Point mutations in a minibinder against the KEOPS complex Cgi121-like subunit

The target is the Cgi121-like subunit of the KEOPS complex from Methanosarcinaceae, and the sequence used may represent one domain of it. The site is formed mainly by helices and loops, and combines a hydrophobic patch with polar and charged residues. All structures and binding effects described here are computed predictions, not measurements.

Target sequence: MNVMILTGITYIKKVSEFLNQLNQIASCNNVLVQAMNADKIAGQEHIMFAIEKALSSIEKGSNLANDPGIEIMRYASGKRQIDEAFSMGVRKGENMLALVVMGDENDVRESVTELKEIITEKPLLKCSSSKINILMAQFNITEEEIDAVGKEKIPDLVIERVALVDYLK

Starting design, a 71-residue minibinder: DAALKLYQNQVSYFILLFLYQVKEVKERRGGKKLTAADQAEVDGLEAELKEDLKEAKKNYEKAEAAEKAAQ

Co-folded model of the target and the binder:
């Protein structure tokens, strides 16, 4: 199982048309493709850990979402409930996206090449200063936590929230 | 049936996205009455959902007919 993450921007006129494009690439290449709001991503390790948690949940039969991509998005969102995972969903209009692509190595590479024709690739994965307030709101990170550990530790705090998803009520 | 599974997943996605977006509009008001602009935004989201569901159903029926013809 190979994983690639493509980040970039795109304008979505209709969400259904965009999702159909992703589904066609996924089906033709036999890969999983999941789009998430990159403004709420705190680095590569954040996504990789969410994938690990989702795959483990599915293997154990404890997954809440039947769609593996939605299960990944659920953990990445730091929320237990499936409906809250859609805080990271795509929207009509301008989107800053992280596209998770999973499958066999060659299939993933072909899929990423095709996806680069749909989105304009930009380096959106890092936890930049512009994301700090958004990440604090999404993951319930307090000013007191930031004062204690520093802003540079926000990715670690996000990953801690992902680790705790299964313990939320 | 691959076509049915895809259709069910798309329907679930569109409904959950719609519900979350409506929730965001309501939370922006903090429990207060929606403005006319807020209600227009919700109406637009509902219209998009209806079009997305209609499209998903058409694509499912087309895919199912193609599978049946190939048997």
């Amino acid at each position: 199982m190979n994983v690639m993450i493509l980040t970039g921007i795109t304008y979505i006129k209709k969400v259904s048309e965009f999702l159909n494009q992703l589904n066609q690439i996924a089906s033709c290449n036999n890969v999983l493709v999941q789009a998430m709001n990159a403004d709420k991503i705190a680095g590569q390790e954040h996504i990789m850990f969410a994938i690990e948690k989702a795959l483990s949940s599915i293997e154990k039969g404890s997954n809440l979402a039947n769609d593996p991509g939605i299960e990944i998005m659920r953990y990445a969102s730091g929320k237990r409930q499936i409906d809250e995972a859609f805080s990271m969903g795509v929207r009509k209009g301008e989107n800053m996206l992280a596209l998770v692509v999973m499958g066999d190595e060659n299939d993933v590479r072909e899929s990423v090449t095709e996806l680069k024709e749909i989105i304009t690739e930009k380096p959106l994965l890092k936890c930049s200063s512009s994301k700090i307030n958004i990440l604090m709101a999404q993951f319930n990170i307090t000013e007191e936590e930031i004062d204690a550990v520093g802003k540079e530790k926000i990715p670690d705090l996000v990953i801690e929230r992902v680790a705790l998803v299964d313990y939320l009520k | 049936d691959a076509a049915l599974k895809l259709y069910q997943n798309q329907v679930s996605y569109f409904i959950l996205l719609f519900l979350y977006q409506v929730k965001e509009v309501k939370e922006r008001r903090g429990g207060k009455k929606l403005t006319a602009a807020d209600q227009a935004e919700v109406d637009g989201l509902e219209a998009e959902l209806k079009e997305d569901l209609k499209e998903a159903k058409k694509n499912y029926e087309k895919a199912e007919a193609a599978e049946k013809a190939a048997q």

In the starting design, binder helix 1 lays Y13, F14, L16, L17 and Y20 across a surface that includes target L19, I70 and F86, while D52 on helix 2 hydrogen-bonds to target S16. Each mutant is made from the running best, initially this design, and compared with it.

In terms of predicted binding, the Q21E mutant is impaired. Q21, on helix 1, rests against target R91, so a glutamate might seem well placed for a salt bridge. The mutant cannot be placed reliably on the target, however, and the cause of the loss remains unresolved.

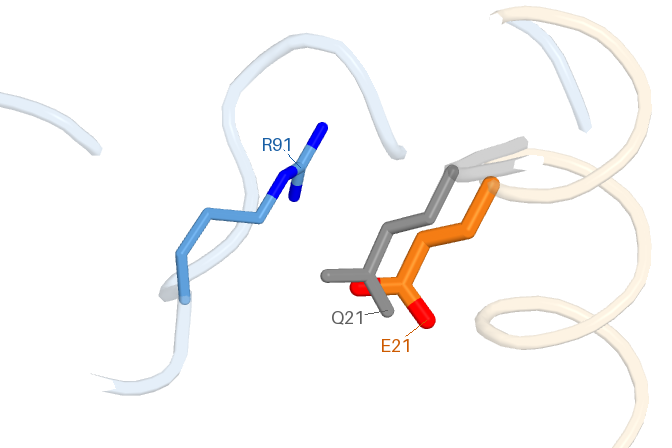
Q21E is shown beside target R91, with the old side chain in gray, the new one in orange and the target in blue. These views use one predicted model apiece and draw its polar contacts as dashes; the text goes by what most predictions agree on, which may be fewer bonds.

Introduced into the running best, L17I produces a predicted loss in binding. L17, on helix 1, contacts target F86, and the mutant has no dependable bound model. Isoleucine is similarly hydrophobic but branches nearer the backbone, which may suit the helix or this surface less well.

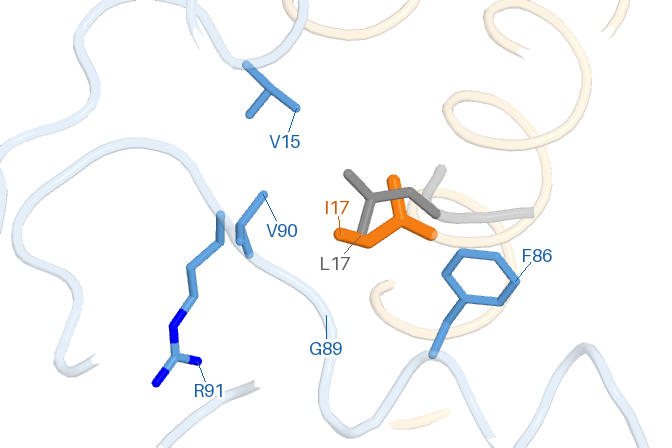
L17I is shown with target V15, F86, G89, V90 and R91.

The computed effect of F14W is to weaken binding. F14, on helix 1, lies against target S16 and L19. The larger indole may be difficult to accommodate there, although the mutant's placement is too uncertain to confirm crowding.

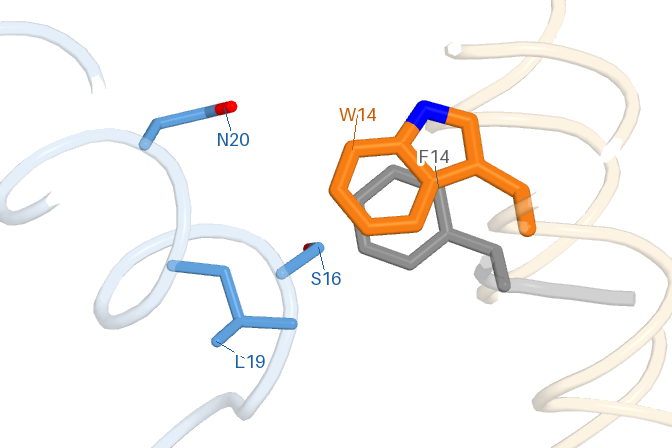
F14W is shown with target S16, L19 and N20.

N59T leaves the design an about equally good binder in the prediction. Both asparagine and threonine at this helix 2 position only graze target N20, so little changes at the interface. The starting design remains the running best.

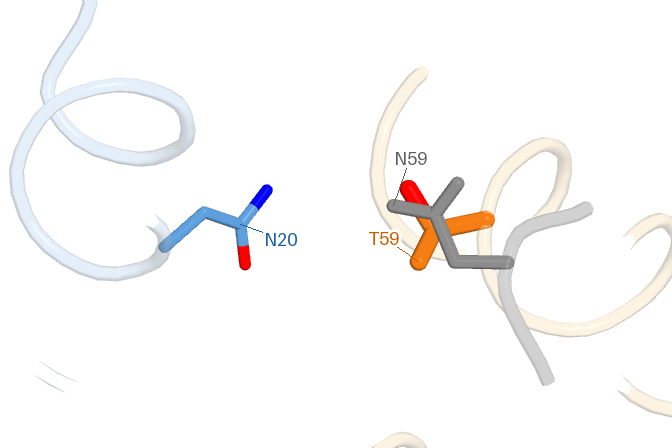
N59T is shown beside target N20.

If the binder takes on D52N, its engagement with the target is expected to be enhanced. Like the aspartate, N52 on helix 2 touches and hydrogen-bonds to target S16, but it also bonds to that residue's backbone. An amide can donate hydrogen bonds where a carboxylate only accepts them, which may explain the gain despite a lost salt bridge between binder E48 and target K92. D52N is carried forward.

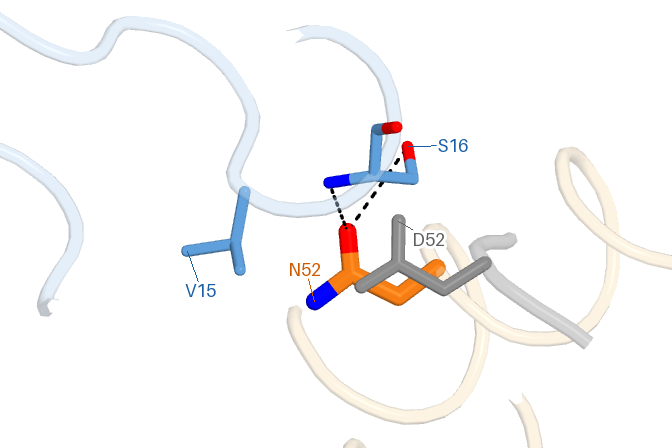
D52N is shown with target V15 and S16.

The L6G change is predicted to hurt binding. L6, on helix 1, sits against target N23, whereas glycine makes no persistent contact. The loss probably reflects the missing side chain, and perhaps also the low helix propensity of glycine.

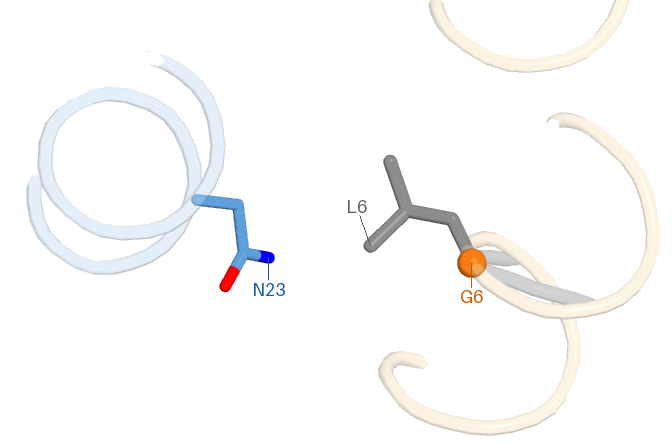
L6G is shown beside target N23.

In modelled binding, the A3L mutant is impaired. Neither alanine nor leucine at this position near the start of helix 1 holds a contact with the target, so the contacts do not explain the result.

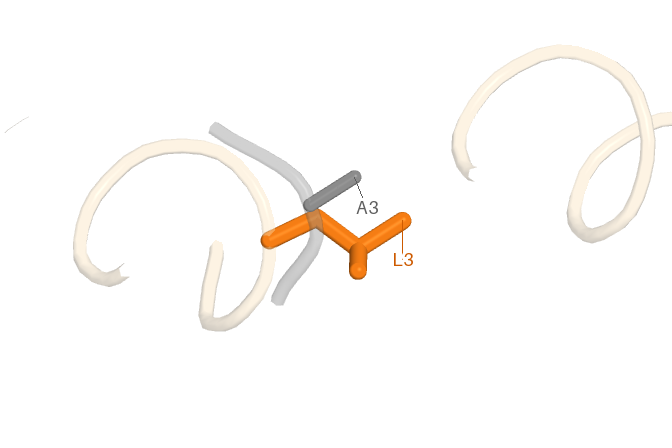
A3L is shown with no target residue close enough to draw.

Placed in the running best, E27K produces a computed loss in binding. E27, on helix 1, has no stable partner on the target, and the mutant's bound position is uncertain. The charge reversal may disturb the binder's own electrostatics, but no contact accounts for the loss.

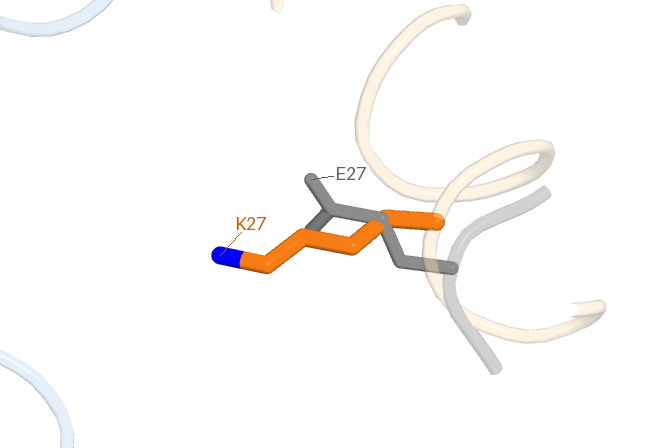
E27K is shown with no target residue within drawing range.

The predicted effect of E55D is to strengthen binding greatly. E55, on helix 2, touches target S16 and lies near the like-charged target E17. Aspartate retains both features and adds a salt bridge to target K14 and a hydrogen bond to S16. The shorter side chain appears to hold its carboxylate where both partners can reach it. E55D joins D52N in the running best.

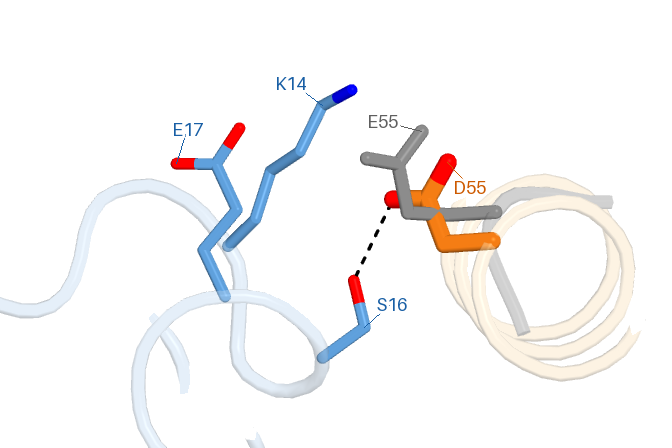
E55D is shown with target K14, S16 and E17.

A2R leaves the design a binder of about equal predicted strength. At the beginning of helix 1, neither residue engages the target consistently, which fits the neutral result. The mutation is not kept.

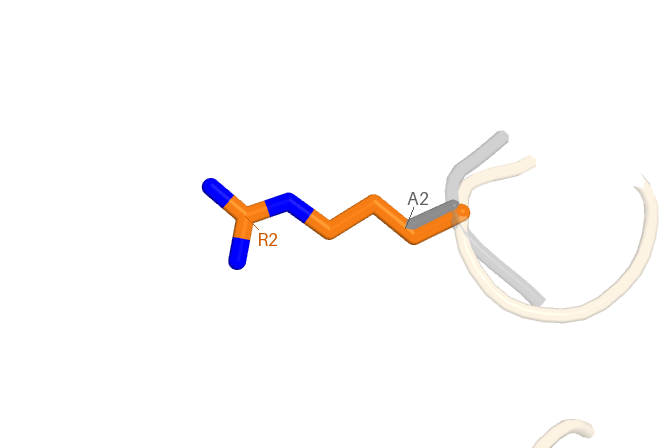
A2R is shown with no target residue near enough to include.

If the binder takes on A3L, now alongside D52N and E55D, its engagement is again expected to be impaired. Position 3 still lacks a lasting target contact with either side chain, and the loss remains unexplained.

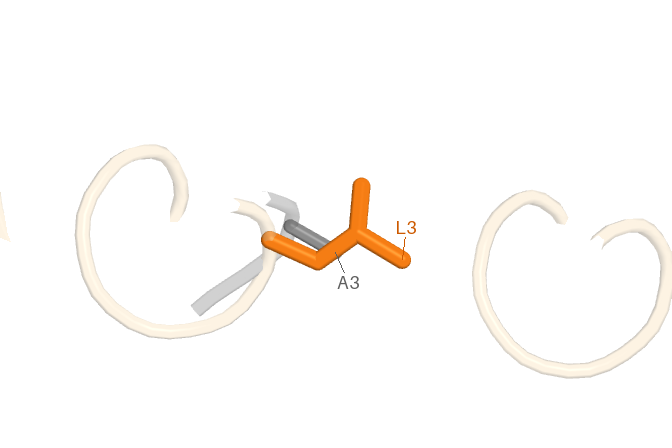
A3L is shown without target residues, none being close enough.

The L6G change, repeated in the current running best, also hurts modelled binding. The helix 1 contact with target N23 disappears as before, suggesting that the gains on helix 2 do not make this leucine dispensable.

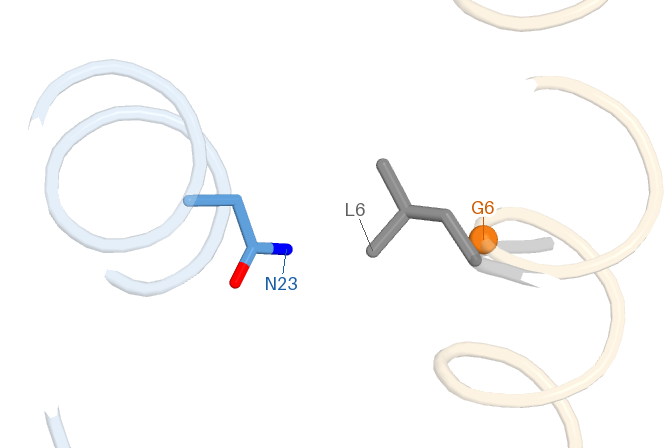
L6G is shown next to target N23.

As for the L6K mutant, its predicted binding is impaired. Lysine exchanges the leucine's packing against target N23 for a hydrogen bond to target S27. Together with the glycine result, this suggests that the packing is worth more than a polar contact from a long, flexible side chain.

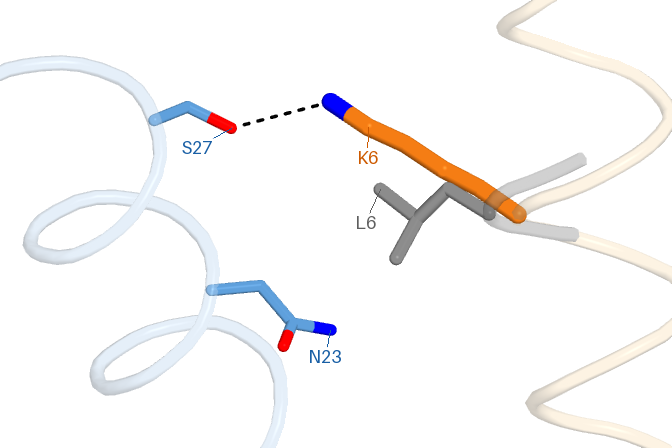
L6K is shown with target N23 and S27.

Introduced into the running best, D55Q produces a large predicted loss in binding. D55 pairs with target K14 and hydrogen-bonds to target S16, while the glutamine mutant yields no trustworthy complex. A neutral amide should ease repulsion from target E17 but cannot form the salt bridge, which appears to matter more.

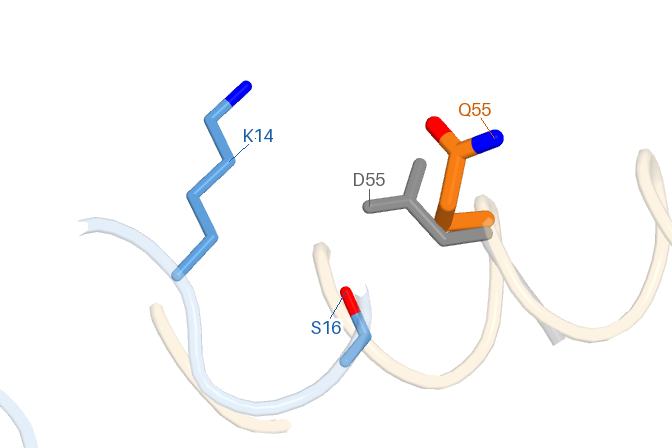
D55Q is shown with target K14 and S16.

What L16I does to computed binding is weaken it. Both isomers at this helix 1 position contact target D83 and F86, but in the mutant binder Y13 loses the hydrogen bond it makes to the backbone of target V90 in the running best. The β-branched side chain may shift the helix enough to disturb that bond.

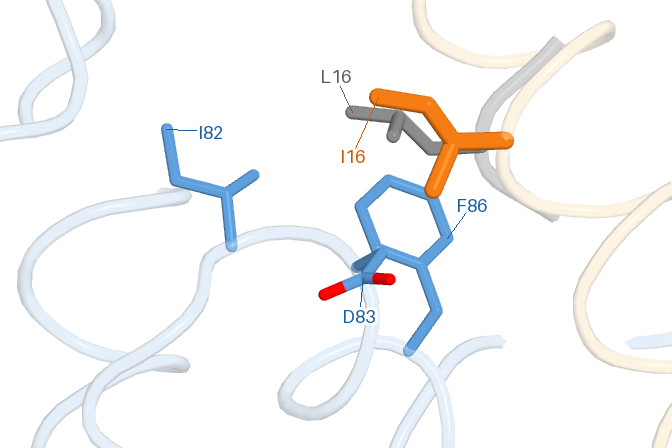
L16I is shown with target I82, D83 and F86.

D55S leaves the design a much weaker binder in the prediction. Serine hydrogen-bonds to target S16 and E17 and removes the like-charge pairing, but gives up the salt bridge to target K14 and the packing against S16. Across glutamate, glutamine, serine and aspartate, position 55 seems to need both a negative charge and a short reach.

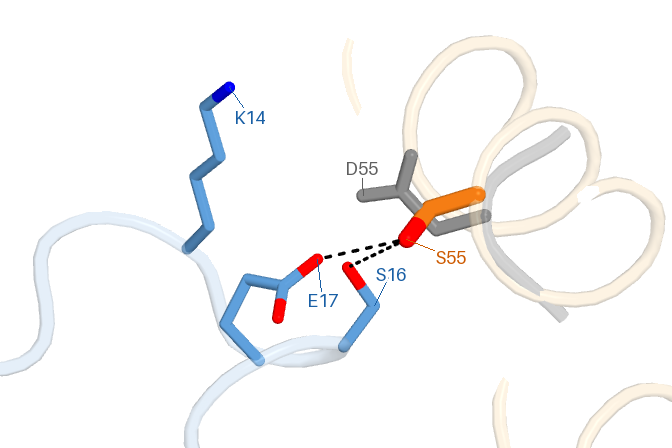
D55S is shown with target K14, S16 and E17.

If the binder takes on F14I, its engagement with the target is predicted to be enhanced. In the running best, F14 contacts target V15, S16 and L19, of which isoleucine keeps only S16. Elsewhere, binder Y13 gains packing against target V90, binder N52 bonds to the backbone of target V15, and binder N59 settles against target N20, although binder D55 loses its packing against S16. A smaller side chain may let both helices seat better, consistent with the loss seen for the bulkier tryptophan. F14I is carried forward.

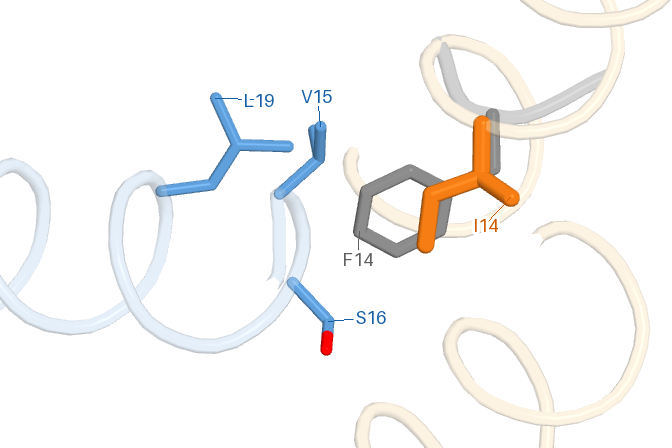
F14I is shown with target V15, S16 and L19.

The A2R change, made in this new running best, is roughly neutral for predicted binding. Alanine has no regular target contact, and arginine merely brushes target S27, apparently too lightly to matter. The running best is unchanged.

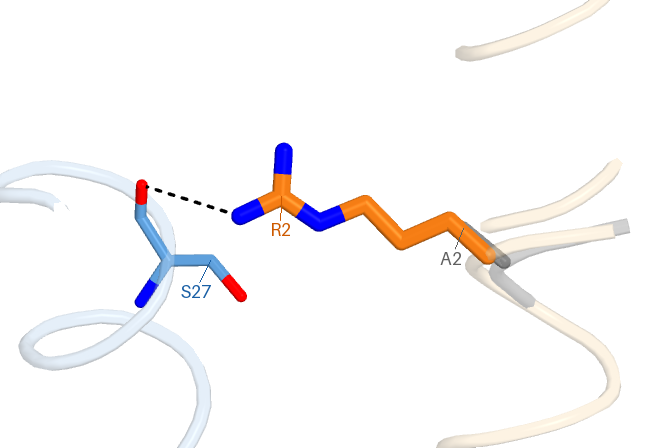
A2R is shown beside target S27.

In computed binding, the N52L mutant is severely impaired. Leucine still touches target S16 but cannot reproduce the asparagine's hydrogen bonds to S16 and to the backbone of target V15 and S16. Contacts on helix 1 also rearrange: binder Y13 leaves target V90 and bonds to target Q34, while binder L17 moves from target V15 to F86 and G89. The polar bonds of N52 therefore appear to help position the whole binder.

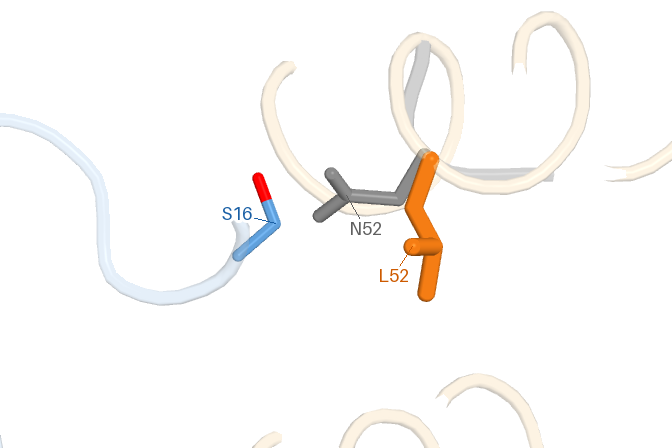
N52L is shown beside target S16, with the old binder superimposed on the new pose.

The best design overall carries F14I, D52N and E55D. It is predicted to bind far better than the starting design, and its interface is modelled with confidence.

Final design: DAALKLYQNQVSYIILLFLYQVKEVKERRGGKKLTAADQAEVDGLEAELKENLKDAKKNYEKAEAAEKAAQ

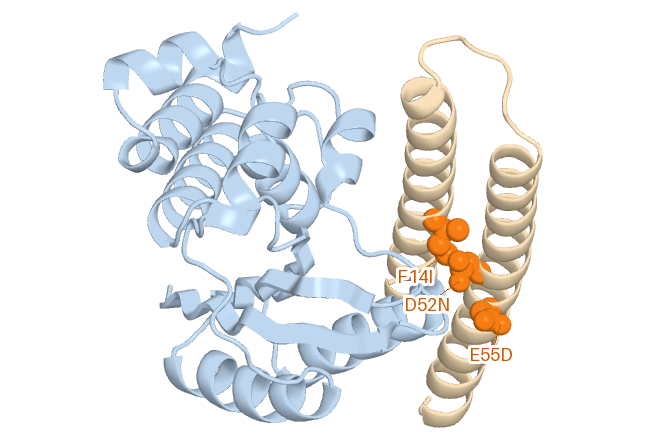
The final complex is shown with the target in pale blue, the binder in pale orange and the side chains changed by F14I, D52N and E55D as orange spheres.

Against this target, the predictions favor a largely hydrophobic face on helix 1 and short polar side chains at the key positions of helix 2. On helix 1, Y13 covers target L19, I70, F86 and V90 and bonds to the V90 backbone, while L16 and Y20 also meet F86. Leucine is preferred to the alternatives tried at 6, 16 and 17, and isoleucine to the larger aromatics at 14. Binder K23, E24 and E51 form salt bridges with target E84, R91 and K14, respectively, although these positions, like 13 and 20, are untested by mutation. On helix 2, the predictions favor asparagine at 52, bonding to the backbone of target V15 and S16, and aspartate at 55, reaching target K14 and S16.

The predictions disfavor added bulk at 14, β-branching at 16 or 17, loss of the packing at 6, a nonpolar residue at 52, and a longer or uncharged residue at 55. They also disfavor A3L, Q21E and E27K, for reasons the contacts leave open.